# Fitting a nanobody to the helices of a Methylopila toxin

A binding site that mixes grease and charge poses an awkward problem. Its aromatic rings need covering, but the charged groups beside them are costly to bury without partners. The target here, a toxin from Methylopila, offers just such a surface, most of it helical.

The target sequence, which may be one domain of the toxin: MAYRTTAAAKADLFALFRYGVENFGVAKADAYFSDLLDALDLVSDAPGVGVARPELDPPCRVLFHRLHAIYYGVESDGGVLILRVLHATRDWRRHL

The starting nanobody: EVQLVESGGGLVQAGGSLRLSCVASGIDVSHYMLAWYRQPPGNERDWVATILEDTTDYADSVKGRFTVSRDNAKNTLYLQMNSLEPEDTATYYCWDFKNSIWGQGTLVTVSS

This is the structural model for those sequences.
């Protein structure tokens, strides 16, 4: 199944890519970002791979991929909505 | 097979405008995250702009002067470049993040 992204998730993706380019160069940023997009396809194809986090607001699932945590929900039609893509430290949890 | 073909480059006077095109095959430009990069002579590639669906982001050096758009019917990504400066001289590339594919590039030369 295809996934959709919230406006916040799009902003997250743009920010992490920009950060990567500015701090690590284009080649490393491209490789990491391509790998991250593959992880988004994985959660879209197999939504159960992430850990359920019913205590979060909104309740969601989380897949940790390398340096980032992918927060997503499964909608009533079975489609995946990517809610946030945040650095995997606990300092980013409040951005949900 | 995924292919990206850039065109529209050329020689332009400072203050002028150009529109670059990136024609895609094997992917749907309306659904993929794509970018414009440029490589100034003798330097590494720099990021210029990114687009995903209706959302765009720009490098600070081009913000307000460059605009990314697309024509889904032609499966084409555009870069409208206005108020061009000599520092914009570079070979411009489009980039497909999902398939890690570069185009061949199109040269833009901005003379003062």
């Amino acid at each position: 199944m295809a996934y959709r992204t919230t406006a916040a998730a799009k902003a997250d993706l743009f920010a992490l890519f920009r950060y990567g380019v500015e701090n690590f160069g284009v080649a490393k940023a491209d490789a990491y970002f391509s790998d991250l997009l593959d992880a988004l396809d994985l959660v879209s194809d197999a939504p159960g791979v992430g850990v359920a986090r019913p205590e979060l607001d909104p309740p969601c699932r989380v897949l940790f991929h390398r340096l980032h945590a992918i927060y997503y929900g499964v909608e009533s039609d079975g489609g995946v909505l990517i809610l946030r893509v945040l650095h995997a430290t606990r300092d980013w949890r409040r951005h949900l | 097979e995924v292919q990206l073909v850039e065109s529209g480059g050329g020689l332009v006077q400072a203050g002028g405008s150009l529109r670059l095109s990136c024609v895609a095959s094997g992917i749907d430009v309306s659904h993929y995250m794509l970018a414009w990069y440029r490589q100034p002579p003798g330097n590494e590639r720099d990021w210029v702009a990114t687009i995903l669906e209706d959302t765009t982001d720009y490098a600070d050096s081009v913000k307000g002067r460059f605009t990314v758009s697309r024509d889904n019917a032609k499966n084409t990504l555009y870069l409208q470049m206005n108020s061009l400066e000599p520092e914009d001289t570079a070979t411009y590339y489009c980039w497909d993040f999902k398939n890690s594919i570069w185009g061949q590039g199109t040269l833009v030369t901005v003379s003062s």

Every structure and binding outcome here is a computed prediction, and none was measured in an experiment.

In the starting model, the nanobody's CDR2 loop gathers around the toxin's F14, with binder E53 and D57 forming salt bridges to target K10 and R18, respectively. Framework residues Y37 and W47 cover the toxin's F17. From CDR3, F97 rests against target F17 and F33, while W95 lies over target D30. Each mutant is built on the current lead, the best design so far, and compared with it.

## The edges of the site and the patch around target K10

Y58E+S100D is predicted to neither help nor hurt binding. Binder position 58 hydrogen bonds to the toxin's R18 through the backbone, a bond that survives the change to glutamate. Binder S100 loses its hydrogen bond to target S34 on becoming aspartate, apparently at little cost. The starting design remains the lead.

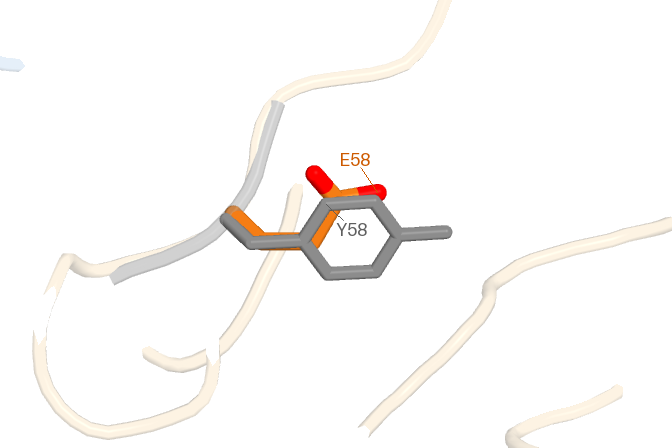
Y58E is shown with the old side chain gray and the new one orange; target residues are blue in close-ups, though none is near enough to draw here. Here and below, any dashes link polar atoms that lie close in one sampled model; the description keeps to bonds found in a majority of the models.

H31R+L52I appears to improve predicted binding. In CDR2, leucine 52 touched only the toxin's F14, whereas isoleucine also reaches its K10 and L13. In CDR1, the new arginine just grazes target A2, where histidine had no lasting contact. Elsewhere, binder M33 trades target F14 for L37, binder F97 also gains target L37, and binder E53 hydrogen bonds to target T5.

Isoleucine branches closer to the backbone and may fit this helix better, although neither swap is tested alone. Both carry forward.

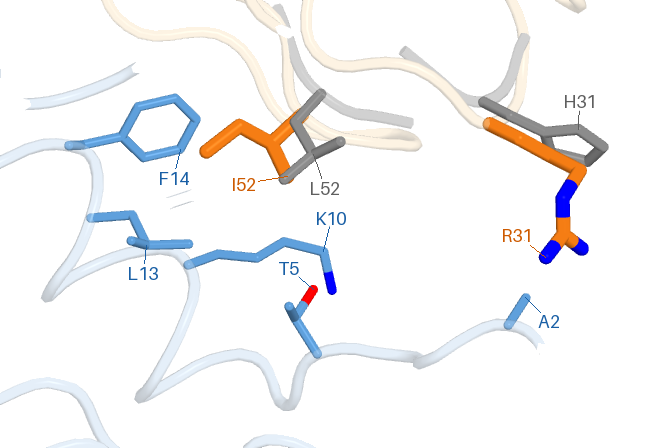
L52I and H31R are shown with target A2, T5, K10, L13 and F14.

The E53Q+T55D mutant is expected to bind about as well as the current lead. Glutamine 53 reduces a salt bridge with target K10 to a hydrogen bond and lets go of target T5. Aspartate 55 makes a new salt bridge to the same lysine while keeping threonine's contact with target F14. The negative charge has in effect moved along the loop, which may explain the tie. The lead is unchanged.

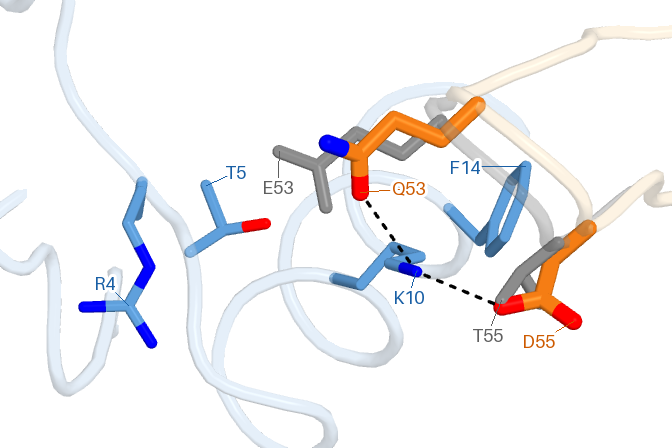
E53Q and T55D are shown with target R4, T5, K10 and F14.

## The charges at target K10 and D30

T55D+W95K helps binding in the prediction. Binder D55 again pairs with the toxin's K10, and this time binder E53 keeps its own salt bridge, though it loses its close packing there and its bond to target T5. In CDR3, tryptophan 95 merely lay against the toxin's D30. Lysine holds that contact and adds a salt bridge.

Each swap gives a target charge an opposite partner, a plausible source of the gain. Both enter the current lead.

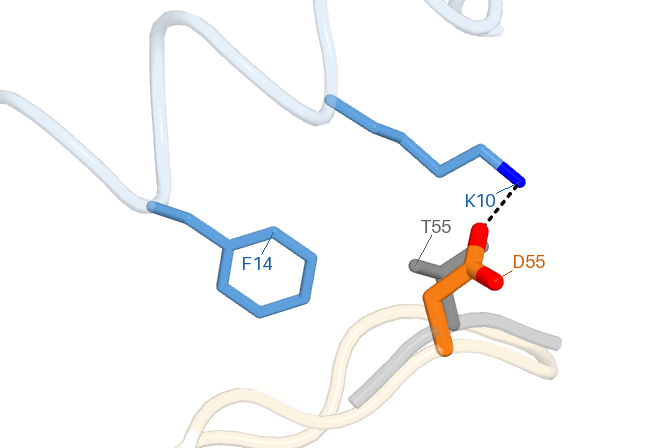
T55D is shown with target K10 and F14.

E53Q+Y58P appears to leave predicted binding unchanged. Binder position 53 again exchanges its salt bridge to target K10 for a hydrogen bond, perhaps cheaply because binder D55 still supplies a charge. Proline 58 preserves the backbone bond to target R18, while binder D60 comes near the like charge of target E22. Neither swap is kept.

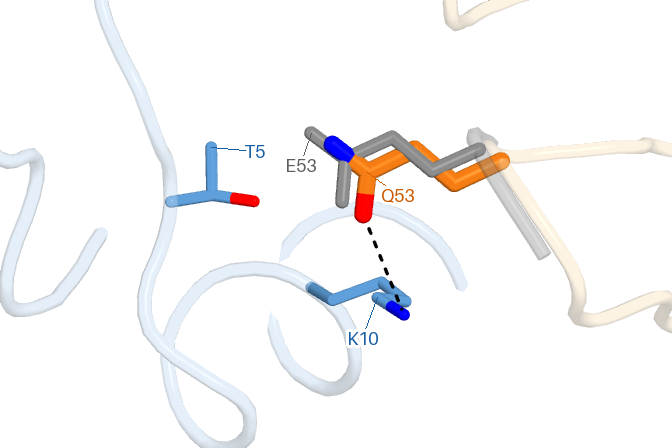
E53Q is shown with target T5 and K10.

## The aromatic surface of target F14, F17 and F33

The R31H+F97L+S100V mutant should, by prediction, bind as well as the current lead. Leucine 97 still covers the toxin's F17 and F33, but gives up phenylalanine's contacts with target D30, S34 and L37. Binder K98 may compensate through a backbone bond to target S34 and a salt bridge to target D38. Histidine 31 loses arginine's faint contacts, and valine 100 only brushes the toxin, as serine did. The lead stands.

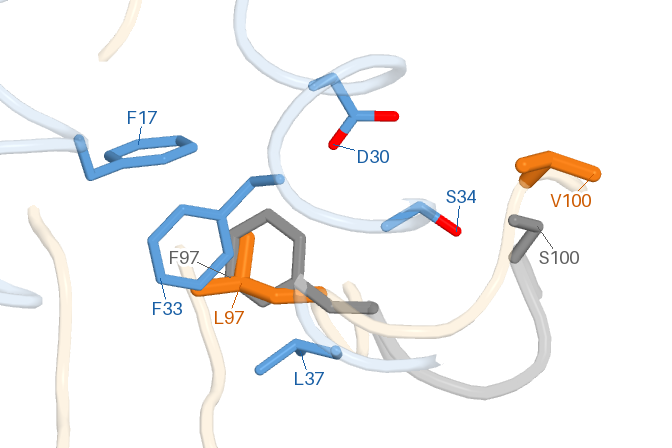
F97L and S100V are shown with target F17, D30, F33, S34 and L37.

D57A+F97Y hurts predicted binding badly. Alanine 57 still touches the toxin's F14 but cannot form the salt bridge to its R18. Tyrosine 97 keeps target F33 and L37 while losing F17, D30 and the backbone bond to S34. The framework loosens too, with binder Y37 leaving target F17 and binder W47 leaving target V21. The missing charge, a hydroxyl in greasy surroundings, or both could be responsible, and the mutant is dropped.

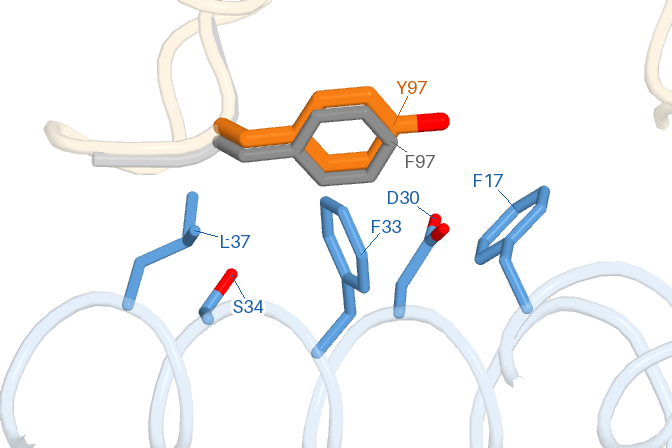
F97Y is shown with target F17, D30, F33, S34 and L37.

I52W+F97R appears to impair binding in the model. Tryptophan 52 loses the toxin's F14 and extends toward its Y3 and T5. Arginine 97 lies along target F17 and F33, but loses D30, S34 and L37 and finds no salt bridge. The same two framework contacts disappear, as does that of binder M33 with target L37. Excess bulk at one position and an unpaired charge at the other are both plausible causes. Neither swap carries forward.

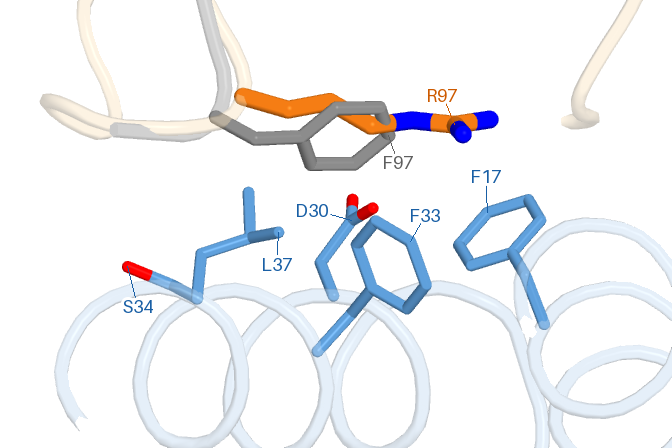
F97R is shown with target F17, D30, F33, S34 and L37.

The I52T+Y58N mutant is expected to bind far less tightly than the current lead. Threonine branches like isoleucine but is shorter and more polar, and it holds target K10 and F14 without reaching L13. Binder Y37 also loses target F17, and binder F97 its backbone bond to target S34. Asparagine 58 keeps the backbone bond to target R18, so the lost hydrophobic packing is a reasonable suspect, though the swaps cannot be separated. Both are discarded.

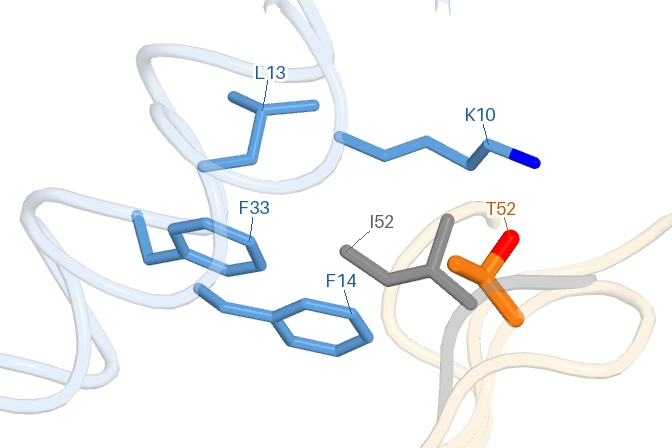
I52T is shown with target K10, L13, F14 and F33.

T50L+F97V neither helps nor hurts computed binding. The smaller valine 97 retains the toxin's F33, L37 and backbone bond to S34, but releases its F17 and D30. Binder Y37 also leaves target F17. Meanwhile, leucine 50 spans target F14, F17 and F33, where threonine met only F14. One loop seems to cover what the other vacates, and the lead stays as it is.

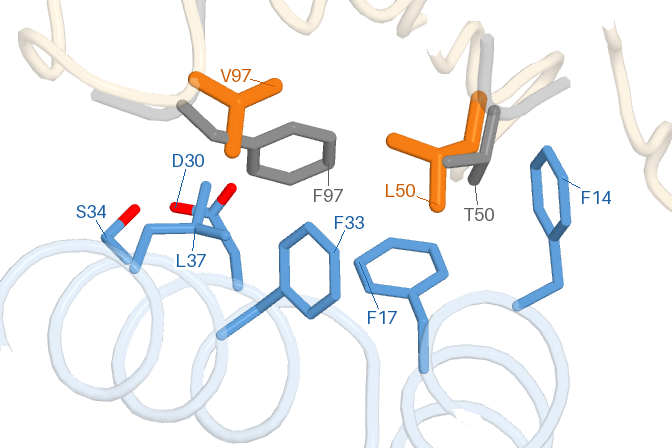
F97V and T50L are shown with target F14, F17, D30, F33, S34 and L37.

## CDR2 along target F14 and R18

T56N+D57H+S100A appears to impair predicted binding severely. The model cannot place this nanobody reliably, so there are no new contacts to interpret. In the lead, binder T56 and S100 only skim the toxin, while binder D57 touches target F14 and pairs with target R18. Losing that acid is a plausible explanation, but an unproven one. The mutant is set aside.

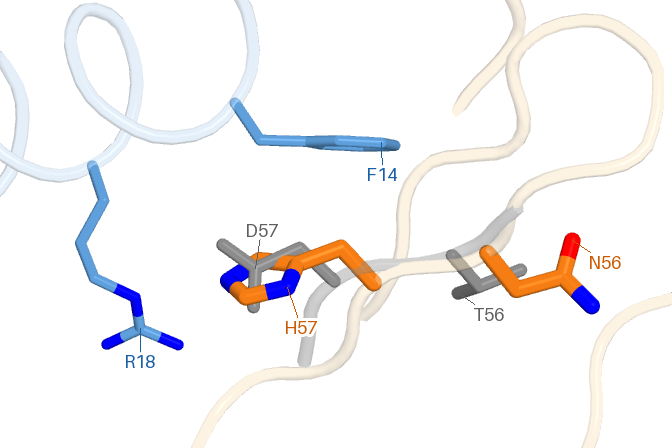
D57H and T56N are shown with target F14 and R18.

The T50G+D54N mutant should bind much less tightly than the current lead, according to the prediction. Without a side chain, position 50 hardly reaches the toxin's F14. Binder D55 loses that ring too, and binder W47 loses target V21. Neither aspartate nor asparagine at 54 makes a lasting contact here. A gap beside the ring may be the trouble, though removing a charge from the loop could also matter. Neither swap is kept.

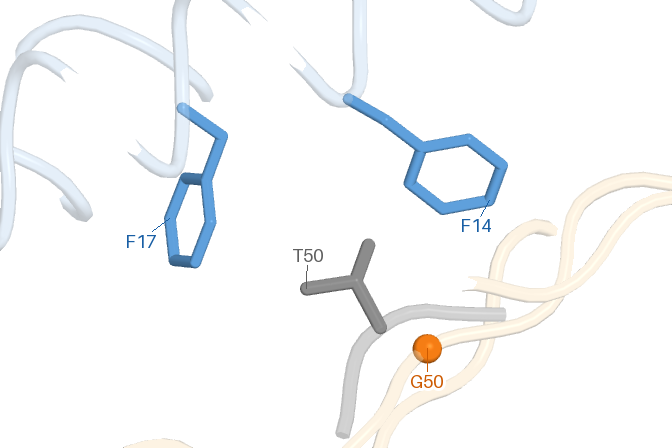
T50G is shown with target F14 and F17.

D57N+K98E+S100T hurts modelled binding. Asparagine 57 stays on the toxin's F14 but offers its R18 a hydrogen bond in place of a salt bridge. Lysine 98 paired with target D41, whereas glutamate puts a like charge beside it, despite new contacts with target Y3 and L37. Threonine 100 remains marginal, and binder Y37 loses target F17. The two lost charge pairs could account for the decline, and the lead holds.

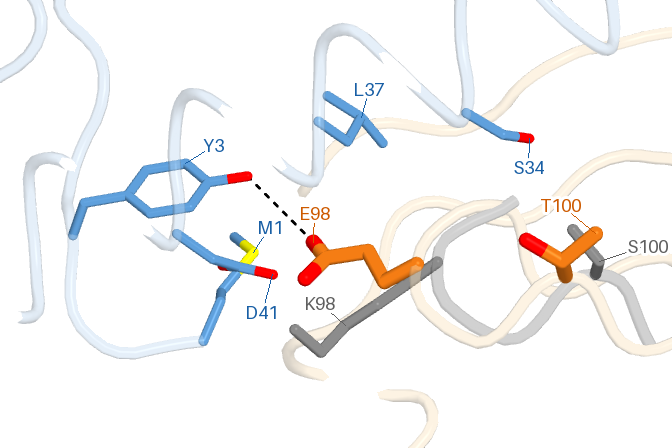
K98E and S100T are shown with target M1, Y3, S34, L37 and D41.

D55W+D57G appears to weaken predicted binding sharply. Tryptophan 55 lies against the toxin's K10 and A11, giving up aspartate's salt bridge and its contact with target F14. Glycine 57 loses the bridge to target R18 and scarcely meets F14. Binder T50 leaves that ring as well, although binder W47 picks it up. The added bulk seems a poor substitute for two well-placed acids, and both swaps are dropped.

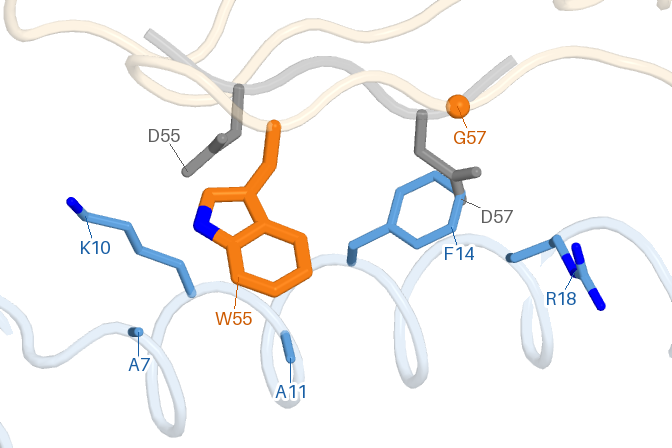
D55W and D57G are shown with target A7, K10, A11, F14 and R18.

The Y32G+T56Y+Y58P mutant is expected to bind more tightly than the current lead. The contacts do not explain why. Binder position 32 has no stable target contact before or after, 56 still only grazes target F14, and 58 keeps its backbone bond to target R18. Binder M33 even loses target F33, binder F97 loses its bond to target S34, and binder D60 approaches target E22.

Glycine and proline alter backbone flexibility, so loop shape might be involved, but that is conjecture. All three swaps carry forward.

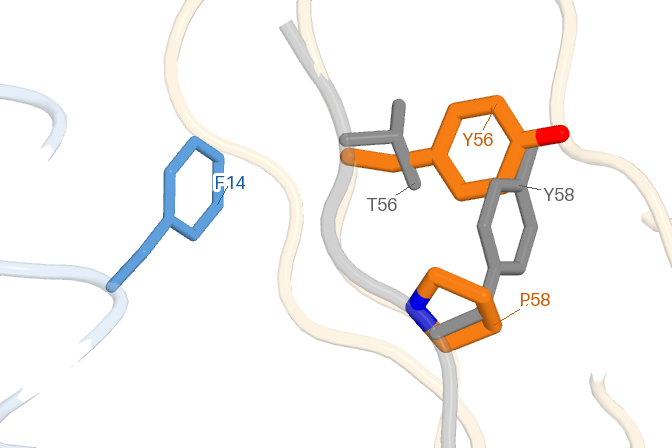
Y58P and T56Y are shown with target F14.

## Target F33 and the rim beside CDR3

I52M+Y56W+S100P makes no clear difference to predicted binding. Flexible methionine 52 retains the toxin's K10, L13 and F14 and extends to its F33. Tryptophan 56 remains peripheral, and proline 100 loses serine's slight contact. Binder F97 regains its bond to target S34, but binder Y37 and K95 no longer press against target D30, and binder D54 loses a salt bridge it makes to target K10 in the lead. Gains and losses may cancel, and the swaps are not adopted.

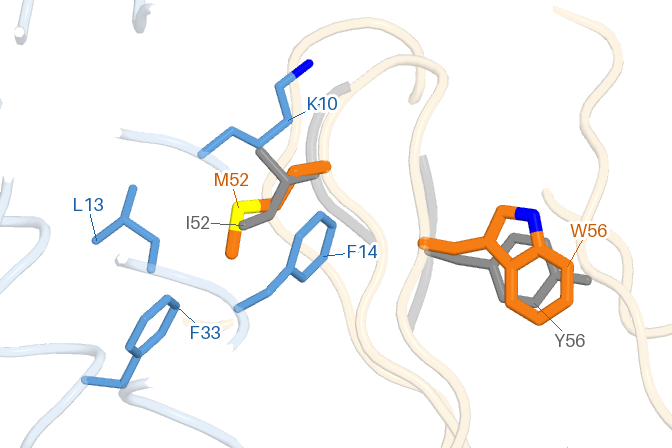
I52M and Y56W are shown with target K10, L13, F14 and F33.

K98R+S100K appears to have no effect on computed binding. Lysine 98 rests on the toxin's Y3 in this lead, whereas arginine meets its L37 and pairs with its D41. Lysine 100 settles against target S34 and pairs with target D38, and binder F97 recovers its backbone bond. Salt bridges at a rim may barely repay the cost of shedding water. The lead is unchanged.

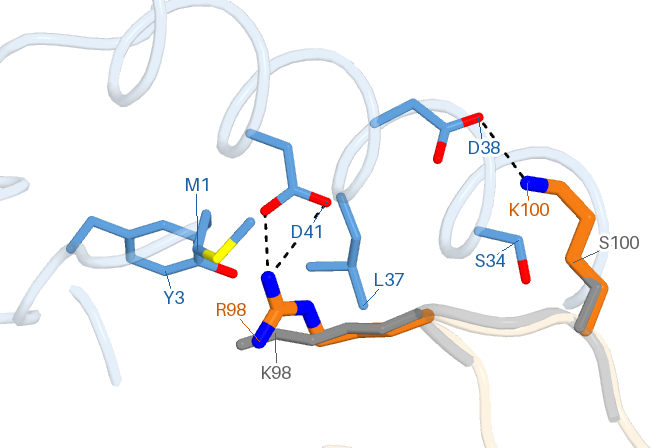
K98R and S100K are shown with target M1, Y3, S34, L37, D38 and D41.

## The whole interface

The best design carries H31R+Y32G+L52I+T55D+T56Y+Y58P+W95K. It is predicted to bind far better than the starting nanobody, with a confidently modelled interface.

Its sequence: EVQLVESGGGLVQAGGSLRLSCVASGIDVSRGMLAWYRQPPGNERDWVATIIEDDYDPADSVKGRFTVSRDNAKNTLYLQMNSLEPEDTATYYCKDFKNSIWGQGTLVTVSS

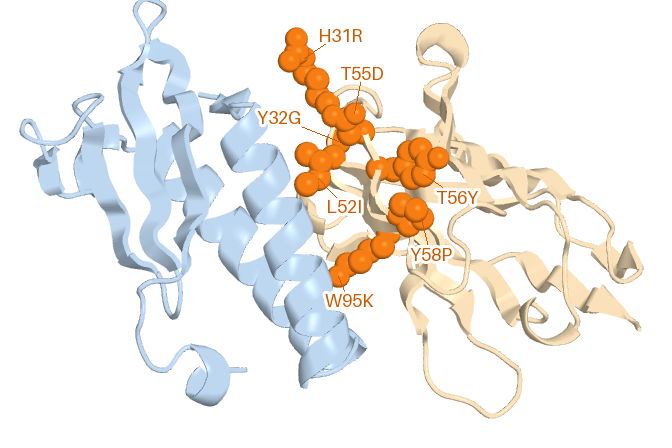
The final complex is shown with the target pale blue, the binder pale orange and the side chains that differ from the start as orange spheres.

The predictions favor a binder that covers the toxin's F14, F17 and F33 and matches the charges around them. Binder position 52 suits a medium-sized hydrophobic side chain that reaches both target L13 and F14, such as isoleucine or methionine. Position 50 accepts threonine or leucine. Position 97 suits phenylalanine, with leucine or valine tolerated alongside other swaps. Framework Y37 and W47 complete the cover, though neither was varied.

For charge, the predictions favor CDR2 acids facing target K10, lysine at binder 95 facing target D30, and aspartate at binder 57 facing target R18. Every mutant lacking that aspartate fares worse, although each also carries other swaps. Binder positions 56, 58 and 100 accept several kinds of side chain, and extra salt bridges at the CDR3 rim bring no predicted gain.

With the same caution about combined swaps, the predictions argue against removing the binder's acid at 57, placing glycine at 50, using threonine or tryptophan at 52, putting tyrosine or arginine at 97, or setting an acid at 98 beside the toxin's D41.